The target is a DUF3291 domain-containing protein from Mycobacteriaceae, and the sequence here may represent just one domain of it. Its binding site is mostly helical, with some loop and a little strand, and mixes hydrophobic side chains with several arginines and histidines.

Target sequence: MTVITDISGALAQPLVTSWMPGPVDPADNPVVVSVTEYTAQRRRDVPGIAVHGMRMREGWYAMPGAVGLWLWSMPTPGRTGSISVWTDEEALQRFITLPHHVRIMQSYGPRGEVRSTTWHAESFDPAATVARARGWILDR

The starting design, a 68-residue minibinder: MSDLTFDILLYLIVLLVFYYYGNNNGGFPGVEPFDIDNPDFRALFDAAKEILEEVLKEEEDFDEEEDQ

Modelled complex:
């Protein structure tokens, strides 16, 4: 009973990567946070999407205007996405329009649904950022 | 396959994706609820590794097509 309850609880929580810093240290300046979610029609597509996300994360150290990101996944319900932090909305929009990102969206878009949220914060607080993102991810 | 077994397998595959590419926080985060010494869990873990290897090959082909 306890073991089954613990497993069910673990499967119901987002798996979240460690923080991957981008090239910008925001210091005490405002940031823009973007949380994205892709819900796959077939949850067995989640590992492939996660691999694409991790490959993009690999080059994050050079992403213009990026403070950093986490990736997250809830494989059981077929949901995966990102929590990204930017110096401003222009940097976020440049990322969204990168050809590699567009190619991924074109490939996976017909096989699922995308939703996102964006907010501004007066300063970057990693714990508060993740907490708010978790609330949005889980409040569905 | 049971729904729970499939759920655990899928969870482990994604966990390995995050571990393979993700930052090191030590060990395999998110496996604490599972008895890692249990032979049934180890069989699922090994299956997840094999499936991940196939996923990685498929996504490499995707990236190579981009370079062409």
């Amino acid at each position: 009973m306890t073991v089954i309850t613990d497993i069910s609880g673990a499967l119901a929580q987002p798996l979240v990567t460690s923080w991957m810093p981008g090239p910008v240290d925001p210091a005490d300046n405002p940031v823009v946070v973007s949380v994205t979610e892709y819900t796959a029609q077939r949850r067995r597509d989640v590992p492939g999407i996660a691999v694409h996300g991790m490959r993009m994360r690999e080059g994050w150290y050079a992403m213009p205007g990026a403070v950093g990101l986490w990736l997250w996944s809830m494989p059981t319900p077929g949901r995966t996405g990102s929590i990204s932090v930017w110096t401003d909305e222009e940097a976020l929009q440049r990322f969204i329009t990168l050809p590699h990102h567009v190619r991924i969206m074109q490939s996976y878009g017909p096989r699922g649904e995308v939703r996102s949220t964006t907010w501004h914060a007066e300063s970057f607080d990693p714990a508060a950022t993740v907490a708010r993102a978790r609330g949005w991810i889980l409040d569905r | 396959m049971s729904d729970l077994t499939f759920d655990i397998l899928l969870y482990l595959i994604v966990l390995l994706v995050f571990y393979y590419y993700g930052n090191n926080n030590g060990g395999f985060p998110g496996v604490e609820p599972f008895d890692i010494d249990n032979p049934d869990f180890r069989a699922l873990f090994d299956a997840a590794k094999e499936i991940l290897e196939e996923v990685l090959k498929e996504e490499e082909d995707f990236d190579e097509e981009e370079d062409q």

All structures and binding outcomes here are computed predictions, not measurements. Each design is made from the running best and compared with it.

The first design combines F6H and F34I, replacing binder phenylalanines that rest on target R43 and I7, respectively. The predicted effect is negative, and the binder cannot be placed reliably. Either ring may supply useful packing, but the two changes cannot be separated.

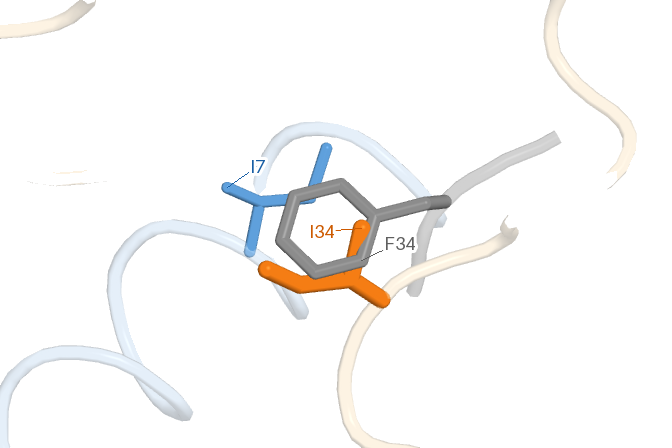
F34I beside target I7, with the old side chain gray, the new one orange and target residues blue. Only one of the repeated predictions is pictured each time, with dashes for its possible hydrogen bonds; some don't hold up in repeat predictions, and the text doesn't count them.

Next, F18M is paired with N23Q. Binder F18 lies against target L15, V16, T17, M54 and L71 to S73, while N23 makes a backbone hydrogen bond to target S18. The pair has a negative predicted effect. No dependable pose emerges, perhaps because methionine cannot cover the ring's broad footprint, though N23Q could also be responsible.

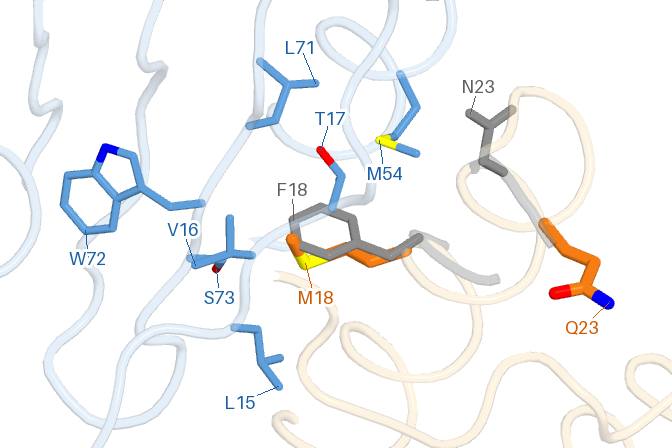
F18M and N23Q, with target L15, V16, T17, M54 and L71 to S73.

Y21W enlarges a ring in the binder's first helix that contacts target M54 and R55. The predicted effect is negative. The binding mode becomes uncertain, so it is only an inference that the indole is too bulky here.

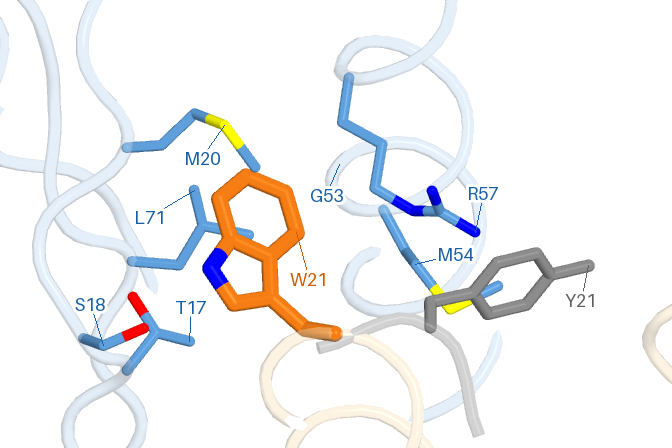
Y21W among target residues including T17, M54 and R57.

D7A removes a carboxylate that forms a salt bridge with target R43 and sits against T76. In the prediction the effect is negative, with no convincing placement. Alanine cannot pair with the arginine, which is the likely cost.

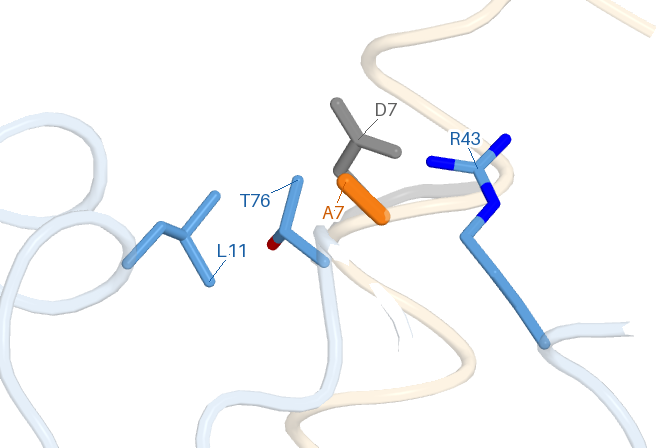
D7A with target L11, R43 and T76.

N23D puts a charge on the loop residue that hydrogen-bonds to target S18. The predicted effect is positive, and this becomes the running best. D23 only grazes S18, so its contacts do not explain the gain; attraction to nearby target R57 is one possibility.

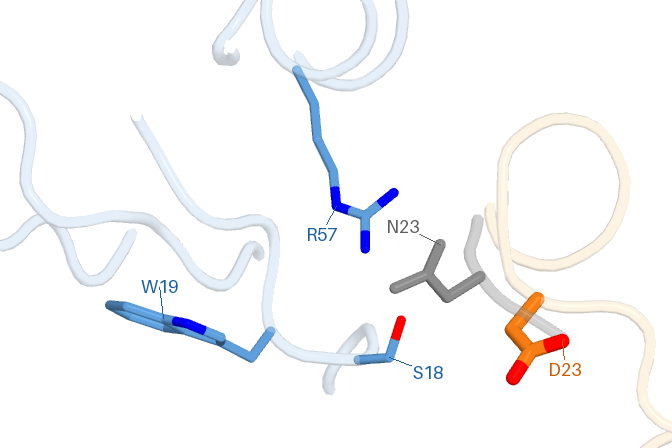
N23D with target S18, W19 and R57.

Y11F takes the hydroxyl off a ring lying against target L11 and L15. Here the predicted effect is negative, and the binder has no well-defined pose. Since the ring is retained, the position may need a polar group.

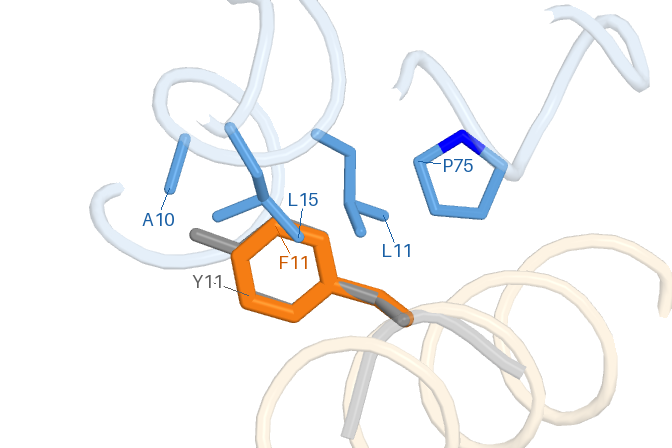
Y11F with target A10, L11, L15 and P75.

Y21F makes the same change to a tyrosine that now contacts target V51, M54, R55 and E58 and hydrogen-bonds to R55. Its predicted effect is positive, and it is carried forward. F21 keeps all four neighbours without the hydrogen bond, suggesting that the ring's fit against their nonpolar portions is what counts. Elsewhere, binder I8, Y11 and D23 gain contacts, while F18 loses target L71 to S73.

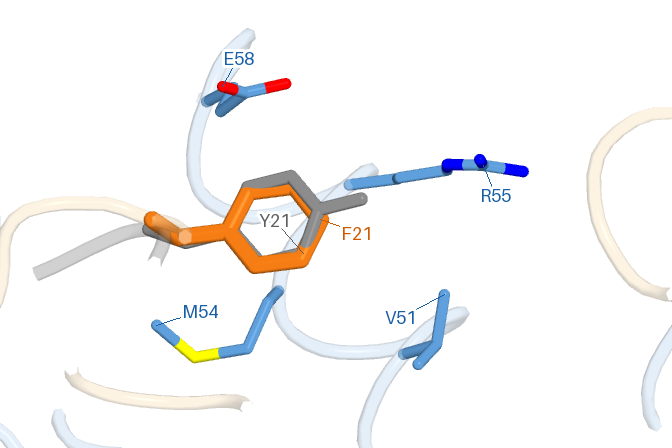
Y21F with target V51, M54, R55 and E58.

In the binder's third helix, E65N replaces a glutamate paired with target R103. The predicted effect is neutral, and the substitution is not kept. N65 hardly reaches the arginine; the salt bridge may be dispensable because binder E66 can also pair with R103.

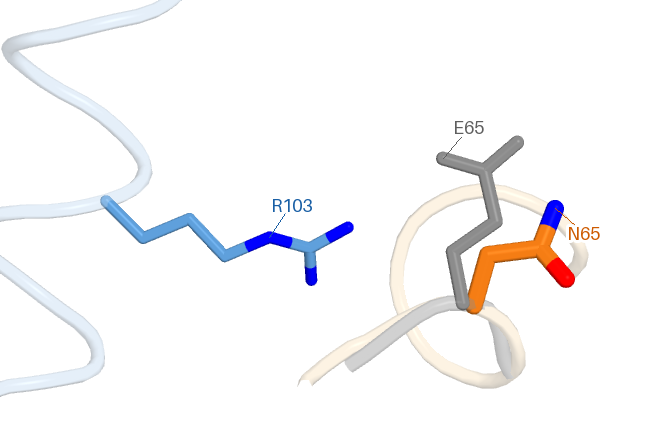
E65N with target R103.

F62D swaps an acid for a phenylalanine that touches target H52, R103, I104 and S107, with a backbone hydrogen bond to R103. The predicted effect is negligible, so the running best stands. D62 holds no stable contact, and the salt bridge from binder E65 goes too. Despite its many contacts, this end of the helix seems to contribute little.

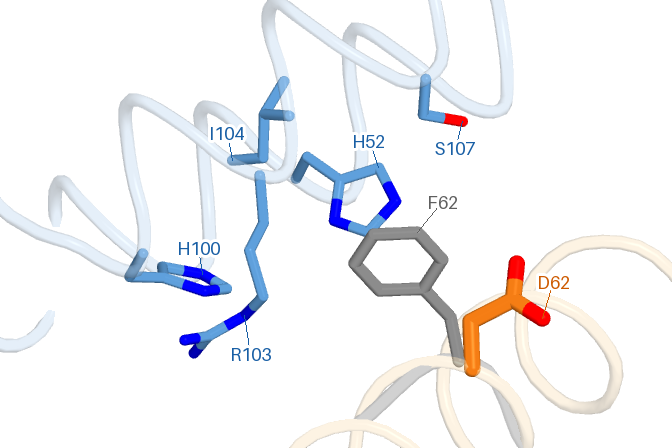
F62D with target H52, H100, R103, I104 and S107.

I8W and L10W come together in the first helix, where I8 meets target I7 and L11, and L10 meets target R43, P47 and P75. Their predicted effect is negative. W8 adds target I4 and A10, while W10 trades P75 for R44, and binder Y11 also loses P75. The extra bulk may lift the helix off that proline, although neither tryptophan is tested alone.

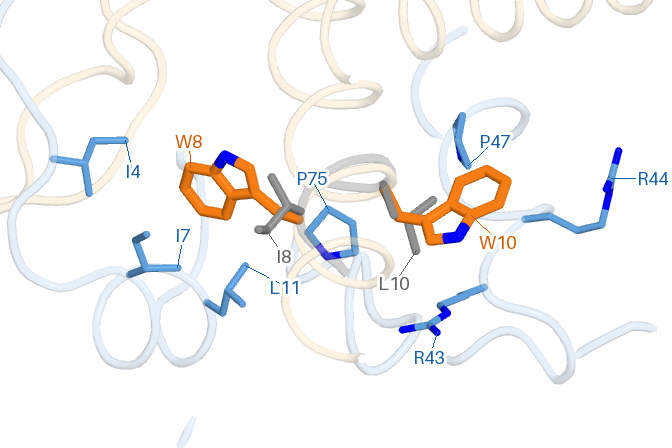
I8W and L10W with target I4, I7, L11, R43, R44, P47 and P75.

F18Y with F62M alters two rings, the first against target L15, V16, T17 and M54, the second against target H52, R103, I104 and S107. The predicted effect is neutral, and neither is retained. Y18 hydrogen-bonds to the side chain and backbone of target S73, while M62 merely brushes H52. Both positions may be tolerant, or a gain may cancel a loss.

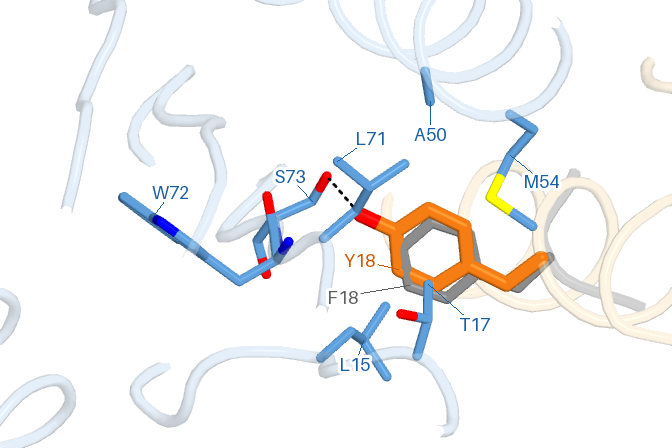
F18Y among target residues including L15, T17, M54 and S73.

F21S puts a small polar side chain where the ring meets target V51, M54, R55 and E58. The predicted effect is negative. Serine makes only glancing contact with M54, and although binder V17 and F18 gain packing, that apparently cannot replace the ring.

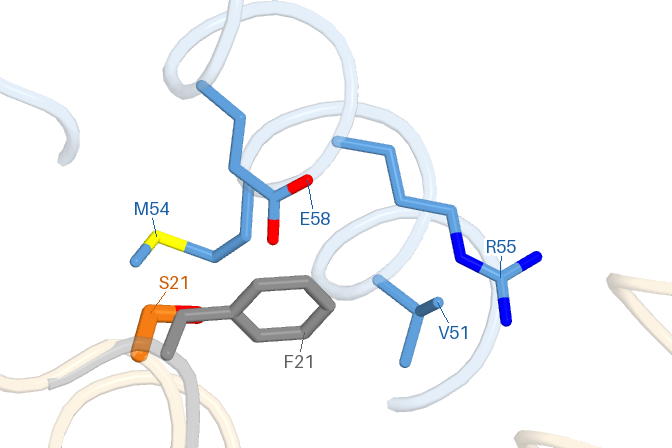
F21S with target V51, M54, R55 and E58.

Y11N arrives with P33L. Binder Y11 touches target L11, L15 and P75, whereas P33 now has no persistent contact. Together they have a positive predicted effect and enter the running best. N11 keeps L11 and P75 and hydrogen-bonds to target T76, and L33 reaches target I4. The hydrogen bond fits the earlier hint that position 11 favors a polar group, but the leucine's packing could equally account for the gain.

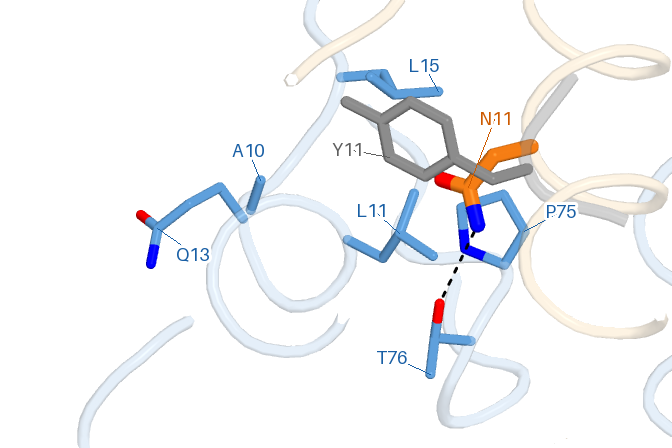
Y11N with target A10, L11, Q13, L15, P75 and T76.

F21I and L33R replace the ring on target V51, M54, R55 and E58 and the leucine on target I4. The predicted effect is strongly negative. I21 retains only M54, adding a backbone hydrogen bond to target R57; R33 bonds to the target backbone at A10, Q13 and P14. Meanwhile binder D23 loses its hold on target T17 and S18. Losing the ring probably hurts, as with serine, but the arginine may share the blame.

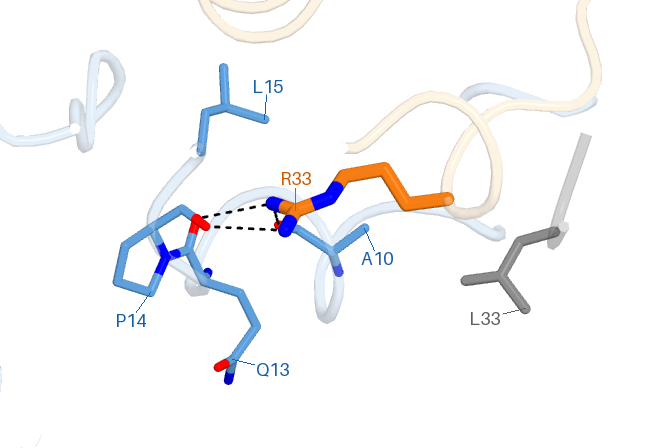
L33R with target A10, Q13, P14 and L15, the old binder superimposed on the new pose.

F18W enlarges the ring that now sits on target L15, T17 and M54. The predicted effect is neutral, and F18 stays. W18 also reaches target V16, W72 and S73, but binder V14 loses target L15 and P47, so packing seems to be redistributed with no net benefit.

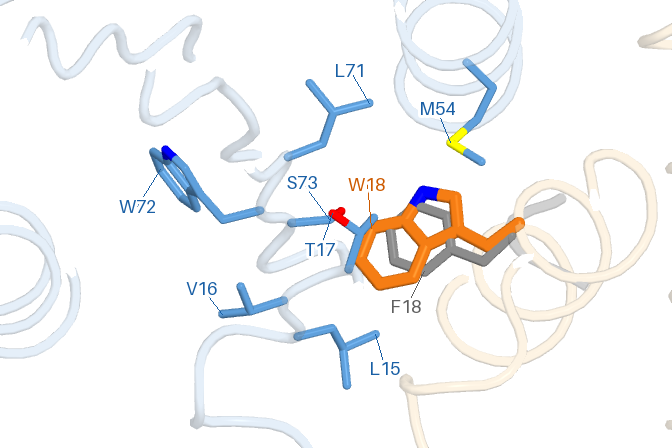
F18W with target L15, V16, T17, M54 and L71 to S73.

D61E lengthens an acid in the third helix that has no lasting target contact. There is essentially no predicted effect, and it is not adopted. E61 finds no partner either, as seems reasonable for so conservative a change.

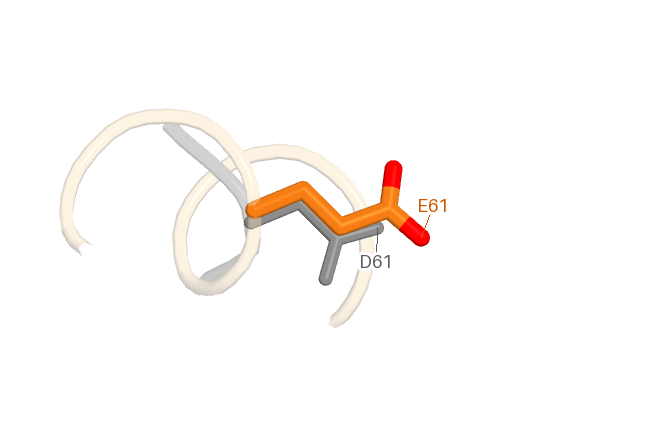
D61E, with no target residue near enough to draw.

G30F, in the second helix, is combined with N38D, in a loop; neither original residue consistently touches the target. The predicted effect is positive, and both are carried forward. F30 settles against target L11, while D38 stays off the interface. Added hydrophobic burial is the more visible explanation, but a contribution from the new charge cannot be excluded.

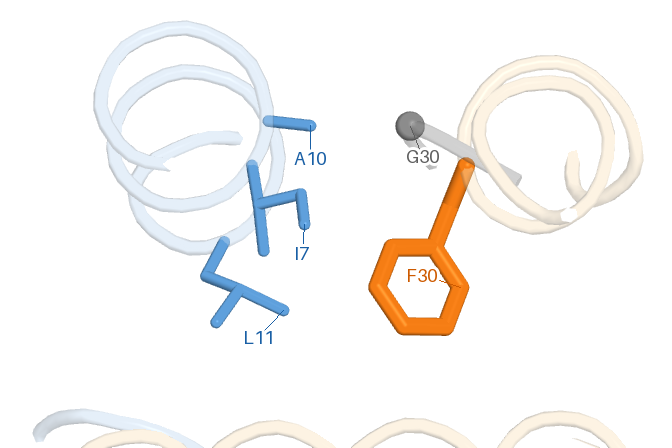
G30F with target I7, A10 and L11.

L10E places an acid where leucine contacts target R43 and P75. The predicted effect is negative and large, and no reliable pose remains. Even beside an arginine, stripping water from a carboxylate and losing nonpolar packing probably cost more than an ion pair could return.

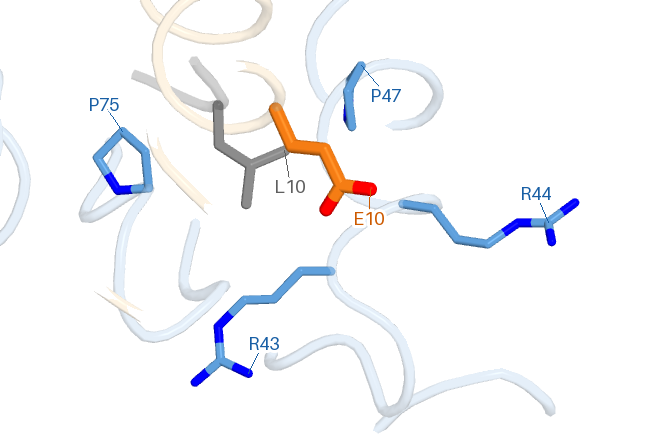
L10E with target R43, R44, P47 and P75.

G26P restricts the backbone at a loop glycine with no regular target contact. The predicted effect is neutral, leaving the running best unchanged. P26 just skims target V16 and binder L10 regains target P47, apparently too little to matter.

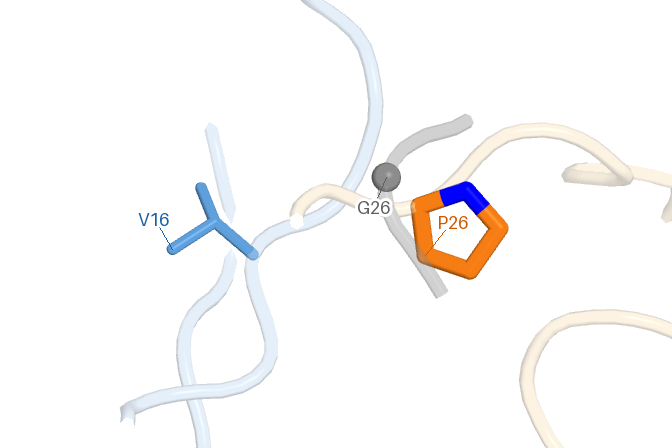
G26P with target V16.

The best design overall carries Y11N, Y21F, N23D, G30F, P33L and N38D. It is predicted to be far better than the start, and its interface is modelled with confidence.

Its sequence: MSDLTFDILLNLIVLLVFYYFGDNNGGFPFVELFDIDDPDFRALFDAAKEILEEVLKEEEDFDEEEDQ

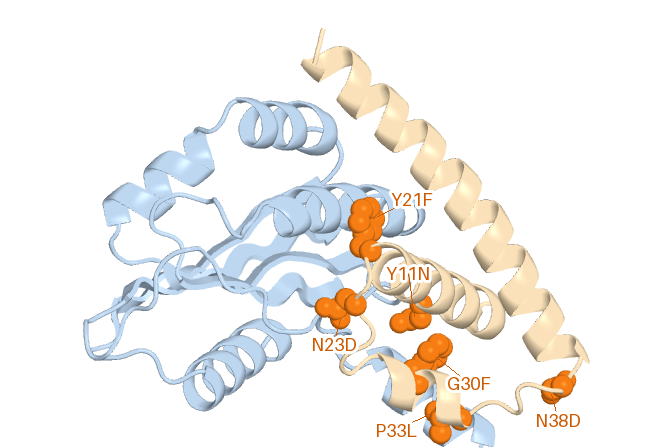
The final complex, with the target pale blue, the binder pale orange and side chains that differ from the start as orange spheres.

The predictions favor a binder whose first helix carries the interface. That means an acid at position 7 for target R43, a moderately sized hydrophobe at 10 against target R43 and P75, and a polar group at 11, where asparagine reaches target T76. Position 18 accommodates phenylalanine or tryptophan, and apparently tyrosine, against target L15, T17 and M54. Position 21 is more selective, with phenylalanine the best of those tried on target V51, M54, R55 and E58.

Around that core, the predictions favor aspartate at binder position 23, which in the final model hydrogen-bonds to target S18 and forms a salt bridge with R57. Hydrophobes at binder 30 and 33, facing target L11 and I7, also look useful, though each arrived with a second substitution. The third helix's contacts from positions 62 and 65 appear expendable. The changes to avoid are removing the acid at 7, putting an acid at 10, leaving a purely nonpolar ring at 11, shrinking or enlarging the ring at 21, and crowding 8 and 10 with tryptophans together.